Target, the Prochlorococcus transcriptional repressor NrdR: MQCPTCQNTDSRVLESRSADTGKSVRRRRECLNCSFRFTTYERVETMPISVLKKDGSRELFNKDKLVTGISRACEKTTFSREAIIDFVDSIESQIIQDSNKDIKSSQIGELILKGLRKENEVAYIRYASVYRKFNGVKDFVSTLESLKGSSKNELASIL

Starting nanobody: EVQLVESGGGVVQPGGSLRLSCAASGSIDMYLLDAWYRQAPGKQRELVALILFDGNIYSADSVKGRFTISRVNAKDTVYLQMNSLRPEDTALYYCYMIVVRRGKIESYWGQGTLVTVSS

Backbone model:
Amino acid sequence: MQCPTCQNTDSRVLESRSADTGKSVRRRRECLNCSFRFTTYERVETMPISVLKKDGSRELFNKDKLVTGISRACEKTTFSREAIIDFVDSIESQIIQDSNKDIKSSQIGELILKGLRKENEVAYIRYASVYRKFNGVKDFVSTLESLKGSSKNELASIL
Amino acid sequence: EVQLVESGGGVVQPGGSLRLSCAASGSIDMYLLDAWYRQAPGKQRELVALILFDGNIYSADSVKGRFTISRVNAKDTVYLQMNSLRPEDTALYYCYMIVVRRGKIESYWGQGTLVTVSS
Repeated sequence: MQCPTCQNTDSRVLESRSADTGKSVRRRRECLNCSFRFTTYERVETMPISVLKKDGSRELFNKDKLVTGISRACEKTTFSREAIIDFVDSIESQIIQDSNKDIKSSQIGELILKGLRKENEVAYIRYASVYRKFNGVKDFVSTLESLKGSSKNELASIL
Repeated sequence: EVQLVESGGGVVQPGGSLRLSCAASGSIDMYLLDAWYRQAPGKQRELVALILFDGNIYSADSVKGRFTISRVNAKDTVYLQMNSLRPEDTALYYCYMIVVRRGKIESYWGQGTLVTVSS
């Protein structure tokens, strides 16, 4: 580890602590050449996820963008910001496990919808209205009936 | 826990107007769908109009251009403005709502309000 002051690579670790909820290790180091003390963080390297958008362009997967979009859709619901962050982390983990770090934006949308249906049905409906665009009233009504868990379909005449 | 109370029904001459109201009481987090149904004597209950949480509207062909559904969230109330009323509009009108309550999707019916159109 190169010293920030003298660029010598020899240092000793004075202290190690878990950081970022166990995702990294914080180390206090002392340079063996100049005695300068500095802090380093060690974390698992993650490969960036490439997202193919509908227009053919590519961008990097951005968790903050998803958290923001889901948070807006989930206003006035019981789906807390902490739960949204955990949910987005789970989506990222699924992408890493199930793909070679290359995914279509439509596939991300479907993963989010599938997960939201399980986590918070109100959030699911709000998010789906933005990203899937219901094909009119009939499509929305069909979605509501599937989520109610009732055997009676009071809206059958429209379906 | 949740009650839907319809009002605004009555007797009116052909060509007249009425405005139905349906007020929801109780703890409701969000209104997903509001609808008006009607049932004439000896007939099946039929959907008249509905409005979704995003403002999209459906109306039955028999009432298009004559009936308008609207919602005022601040009053927990859905309305049906009925214009150019006809004798065949005579029915018991029911309010129906799909709501979010305590994080779950639930549905509720009102008891109905009678509309009679006769000369």

The site is a largely hydrophobic, helical surface including target Ile125, Val137, Phe140 and Leu144, bordered by loops. Numbering runs sequentially along each chain, not by an antibody scheme. All structures and binding effects here are computed, and only experiments could confirm them. Each design edits the parent, the best binder so far.

Problem 1. Binder Leu33 in CDR1 touches target Leu144 and Leu155, and Ile105 in CDR3 touches target Leu147. What happens to binding with Leu33Ser and Ile105Tyr?

Solution. Predicted binding gets far weaker, so the parent stays. No reliable pose emerges. Serine may give up useful hydrophobic contact, but the two edits cannot be separated.

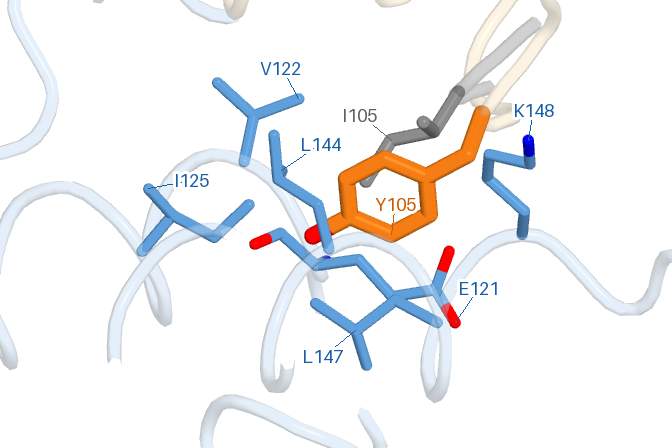
Ile105Tyr, overlaid on the parent's pose near target Ile125 and Leu147, with the old side chain gray, the new orange and the target blue. Throughout, dashed lines are the polar contacts of just the one model drawn; the text follows the consensus of the predictions, so the two can differ.

Problem 2. Binder Gly103 in CDR3 makes no lasting target contact. Should Gly103Asn be avoided?

Solution. No, it greatly boosts predicted binding, and this becomes the parent. Asparagine meets target Thr77 and Thr78, hydrogen bonding to the latter's backbone and side chain. Reaching this polar loop probably outweighs the contacts lost elsewhere.

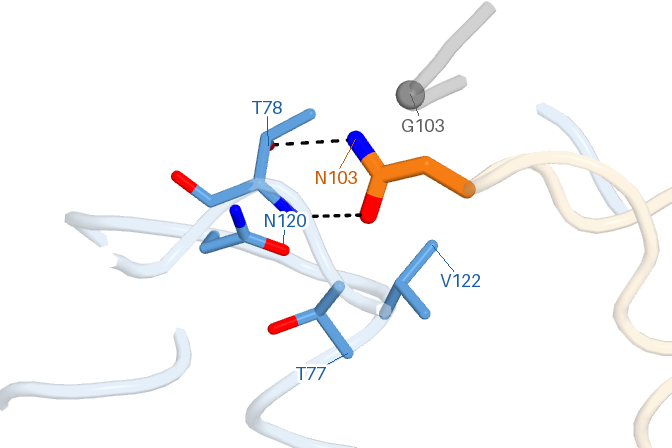
Gly103Asn beside target Thr77 and Thr78.

Problem 3. In CDR2, Phe53 rests against target Ser129, Phe134 and Phe140, while Ile57 grazes target Val137. Any binding penalty from Phe53His with Ile57Ser?

Solution. Yes, a predicted penalty, and neither edit is kept. Histidine hydrogen bonds to the backbone of target Ser129 but loses Phe134, while serine still grazes Val137. This aromatic patch may prefer a less polar ring, though either edit could be responsible.

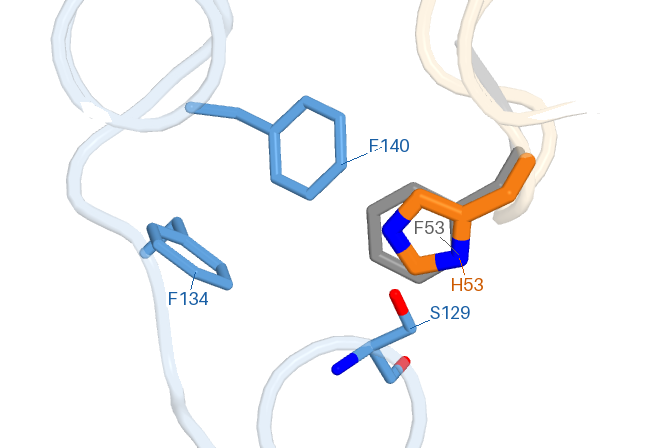
Phe53His beside target Ser129, Phe134 and Phe140.

Problem 4. Binder Tyr96 in CDR3 lies against target Glu154. Is it true, as my colleague thinks, that Tyr96Trp binds more poorly than the parent?

Solution. No, predicted binding is comparable, and the parent stays. Tryptophan also reaches target Ser151 and Leu155, but the extra contact brings no evident gain.

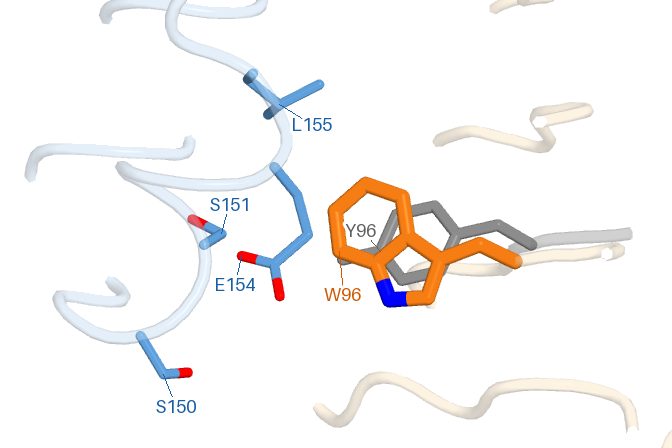
Tyr96Trp beside target Ser151, Glu154 and Leu155.

Problem 5. Binder Asn56 in CDR2 only brushes target Val137. What happens if we go with Asn56Leu?

Solution. Modelled binding falls sharply, and the edit is dropped. Leucine finds no stable contact and the pose shifts, breaking the hydrogen bond from framework Tyr37 to the backbone of target Glu154. Asparagine may help shape CDR2, since it adopts turn conformations that leucine disfavors.

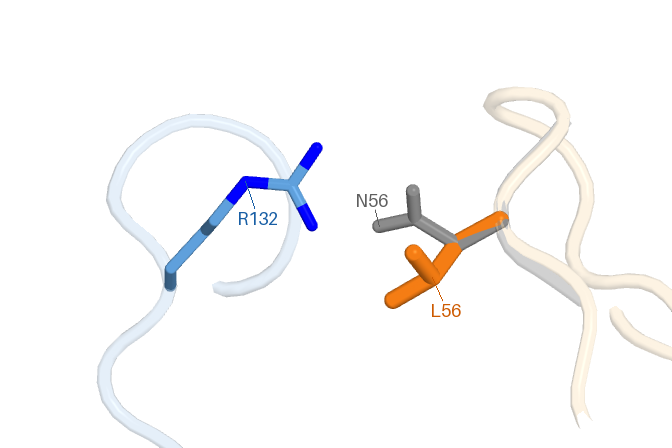
Asn56Leu near target Arg132, with the parent overlaid on the new pose.

Problem 6. Binder Leu32 in CDR1 sits against target Ile125 and Phe140. Should Leu32Lys be avoided?

Solution. Yes, predicted binding drops steeply, so leucine stays. The binder cannot be placed with confidence. Burying a charge among hydrophobic side chains is the likely cost.

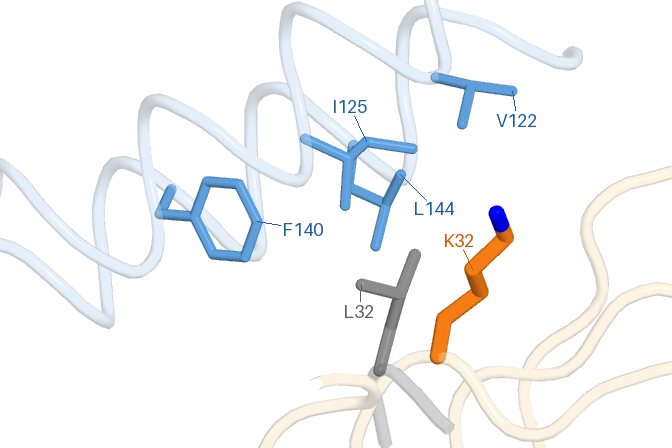
Leu32Lys near target Ile125, Phe140 and Leu144.

Problem 7. In CDR3, Lys104 skims target Val122, and Glu106 has no consistent target partner. Any binding penalty from Lys104Ser with Glu106Tyr?

Solution. Yes, a large computed penalty, and both are discarded. Neither new residue holds a target contact. The pose shifts, parting binder Leu33 from target Leu155 and breaking binder Tyr37's hydrogen bond. An indirect effect through loop shape or charge seems plausible.

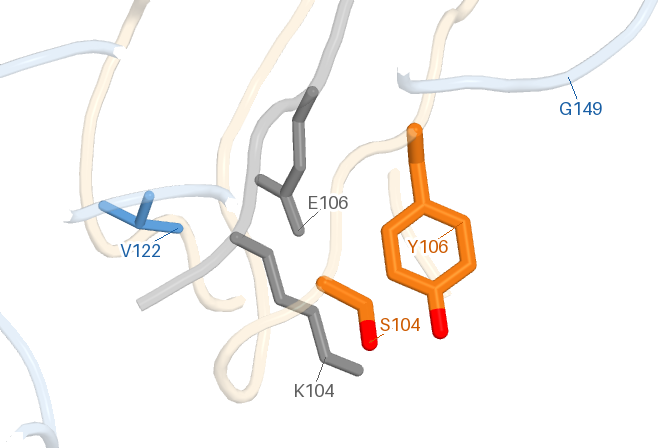
Lys104Ser and Glu106Tyr with target Val122 and Gly149.

Problem 8. Binder Leu32 touches target Ile125 and Phe140, while Ile98 in CDR3 grazes target Leu144 and Leu155. My colleague expects Leu32Ile with Ile98His to bind more poorly; do you agree?

Solution. Yes, predicted binding is weaker, and the parent stands. Both new residues contact target Leu144, but binder Asn103 loses its hydrogen bond to the backbone of target Thr78. Altered branching at 32 or a polar ring beside leucine could be the cause.

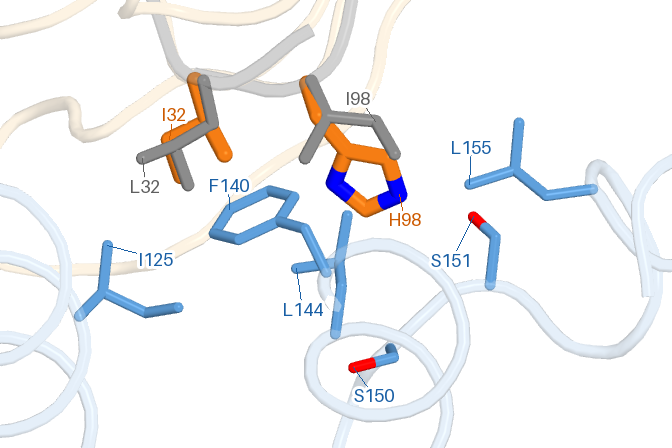
Leu32Ile and Ile98His with target Ile125, Phe140 and Leu144.

Problem 9. Binder Tyr58 in CDR2 covers target Val137 and Ile158. What happens to binding with Tyr58Arg?

Solution. It is predicted to weaken greatly, so tyrosine stays. Arginine keeps target Val137 but loses Ile158. A flexible, charged chain probably suits this nonpolar pair less than a broad ring does.

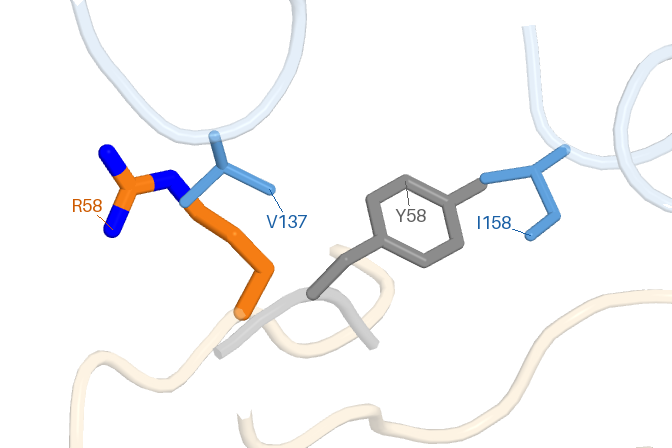
Tyr58Arg beside target Val137 and Ile158.

Problem 10. Binder Leu52 in CDR2 contacts target Val137 and Phe140, and Val100 in CDR3 just reaches target Val122 and Ile125. Should Leu52Ile with Val100Ile be avoided?

Solution. No, the pair improves predicted binding and joins Gly103Asn in the parent. Binder Ile52 keeps the same partners, while Ile100 settles against target Val122, Ile125 and Arg126. Fuller packing along that helix may help, though neither edit is tested alone.

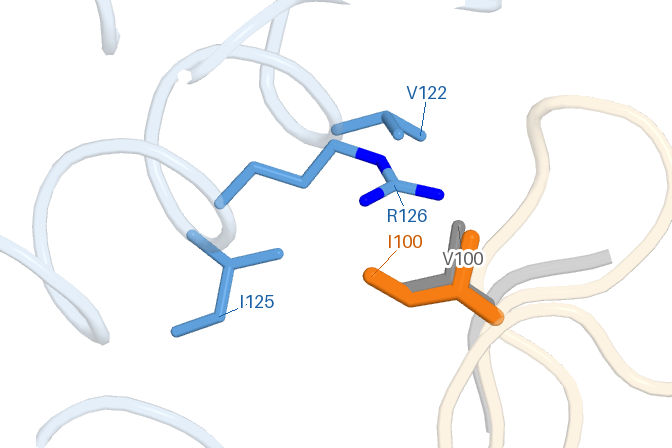
Val100Ile beside target Val122, Ile125 and Arg126.

Problem 11. Binder Asn103 touches target Thr77 and Thr78, hydrogen bonding to the latter. Any binding penalty from Asn103Gln?

Solution. None is predicted, and no bonus either, so asparagine stays. Glutamine touches both threonines without the hydrogen bond, suggesting that contact with this loop matters more than that particular bond.

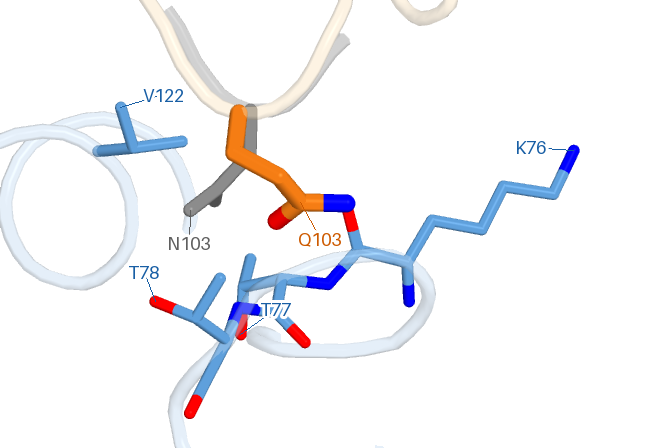
Asn103Gln beside target Thr77 and Thr78.

Problem 12. Binder Leu32 still meets target Ile125 and Phe140. Is it true, as my colleague suspects, that Leu32Gly binds more poorly than the parent?

Solution. Yes, far more poorly in the prediction, and the edit is rejected. Glycine only skims target Phe140 and Leu144, and binder Tyr37, Tyr96 and Trp109 all lose target Glu154. Removing the side chain probably leaves a hollow that unsettles the wider interface.

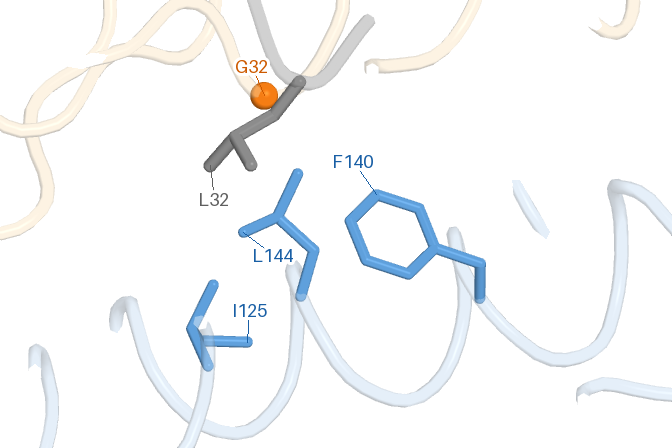
Leu32Gly near target Ile125, Phe140 and Leu144.

Problem 13. In CDR1, Asp29 brushes target Arg126, and Leu32 contacts target Ile125 and Phe140. What happens if we go with Asp29Val and Leu32Phe?

Solution. Computed binding gets much weaker, and the parent stays. Valine reaches target Lys76 and phenylalanine adds target Arg126, but binder Ile100 loses target Ile125. The ring may crowd its neighbor, or removing a negative charge near arginine may hurt.

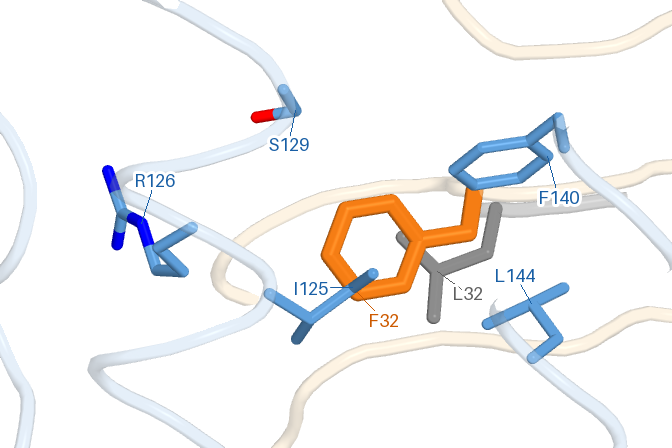
Leu32Phe among target Ile125, Arg126 and Phe140.

Problem 14. Binder Phe53 touches target Ser129, Phe134 and Phe140. Should Phe53Ile be avoided?

Solution. Yes, predicted binding drops, so phenylalanine remains. Like histidine earlier, isoleucine keeps target Ser129 and Phe140 but loses Phe134. Spanning this patch seems to take the phenyl ring's reach.

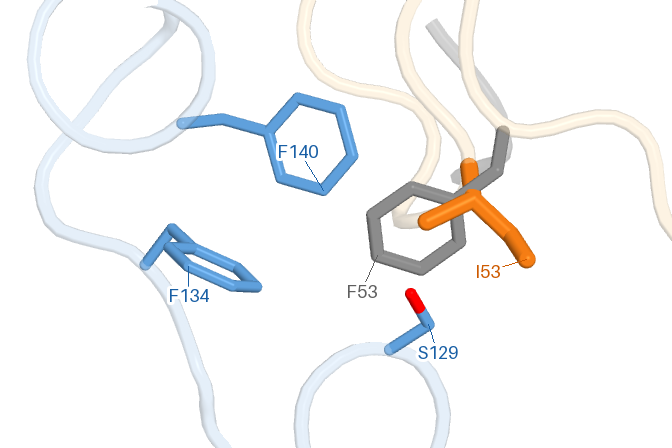
Phe53Ile beside target Ser129, Phe134 and Phe140.

Problem 15. Binder Leu50 in CDR2 lightly touches target Val137, Leu155 and Ile158, and Ser107 in CDR3 grazes target Ser151. Any binding penalty from Leu50Phe with Ser107Glu?

Solution. Yes, a heavy predicted penalty, and neither is kept. Phenylalanine contacts target Val137, Val141 and Leu159, and glutamate forms a salt bridge with target Lys148. However, binder Leu32 loses target Phe140, and binder Tyr37 and Tyr96 lose target Glu154. The new contacts may displace more valuable ones.

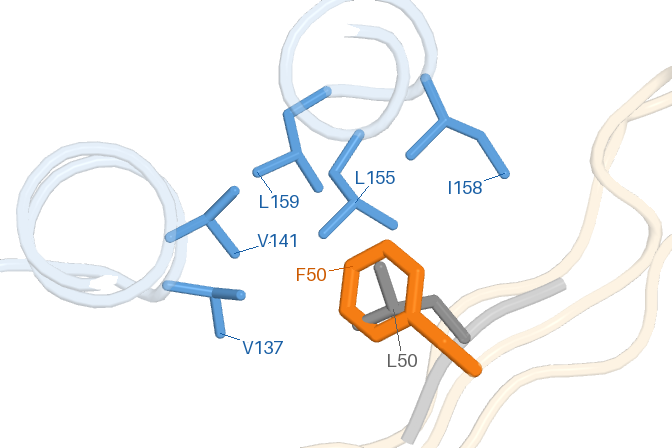
Leu50Phe among target Val137, Val141 and Leu159.

Problem 16. Binder Tyr58 now rests on target Ile158. My colleague thinks Tyr58Trp binds more poorly than the parent; what is your opinion?

Solution. Modelled binding is comparable, and the parent stays. Tryptophan covers target Val137 and Ile158. Set beside arginine's result, this suggests that either large aromatic ring serves here.

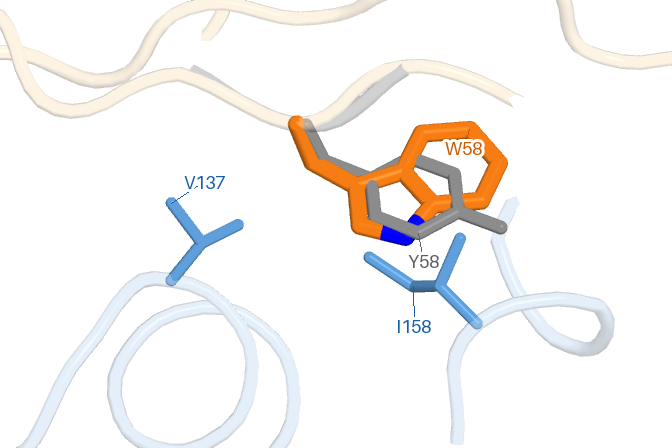
Tyr58Trp beside target Val137 and Ile158.

The best design overall carries Leu52Ile, Val100Ile and Gly103Asn: EVQLVESGGGVVQPGGSLRLSCAASGSIDMYLLDAWYRQAPGKQRELVALIIFDGNIYSADSVKGRFTISRVNAKDTVYLQMNSLRPEDTALYYCYMIVIRRNKIESYWGQGTLVTVSS

It is predicted to bind far better than the starting nanobody, with moderate confidence in the modelled interface.

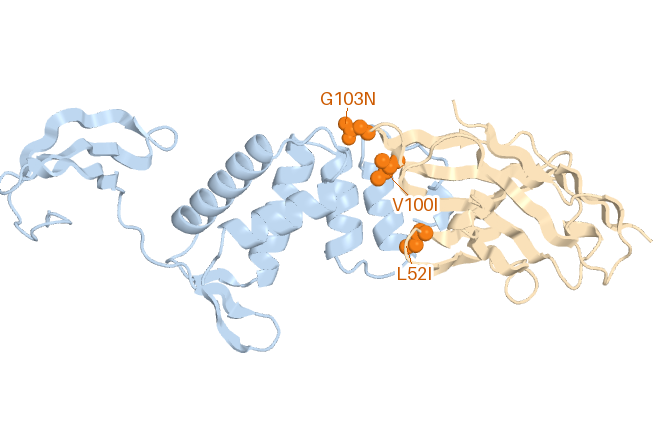
The final complex, target pale blue and binder pale orange, with the side chains changed from the start as orange spheres.

The predictions favor a closely fitted hydrophobic center: binder Leu32 against target Ile125 and Phe140, Phe53 reaching target Phe134, and tyrosine or tryptophan at 58 over target Ile158. Binder Leu33 probably contributes against target Leu144 and Leu155, and isoleucines at 52 and 100 are favored as a pair. The clearest gain comes from an amide side chain at 103 that reaches target Thr77 and Thr78.

They disfavor lysine or glycine at binder position 32, isoleucine at 53, leucine at 56 and arginine at 58. They also favor keeping binder Tyr37, Tyr96 and Trp109 against target Glu154, since several much weaker designs lose contact there even while gaining it elsewhere.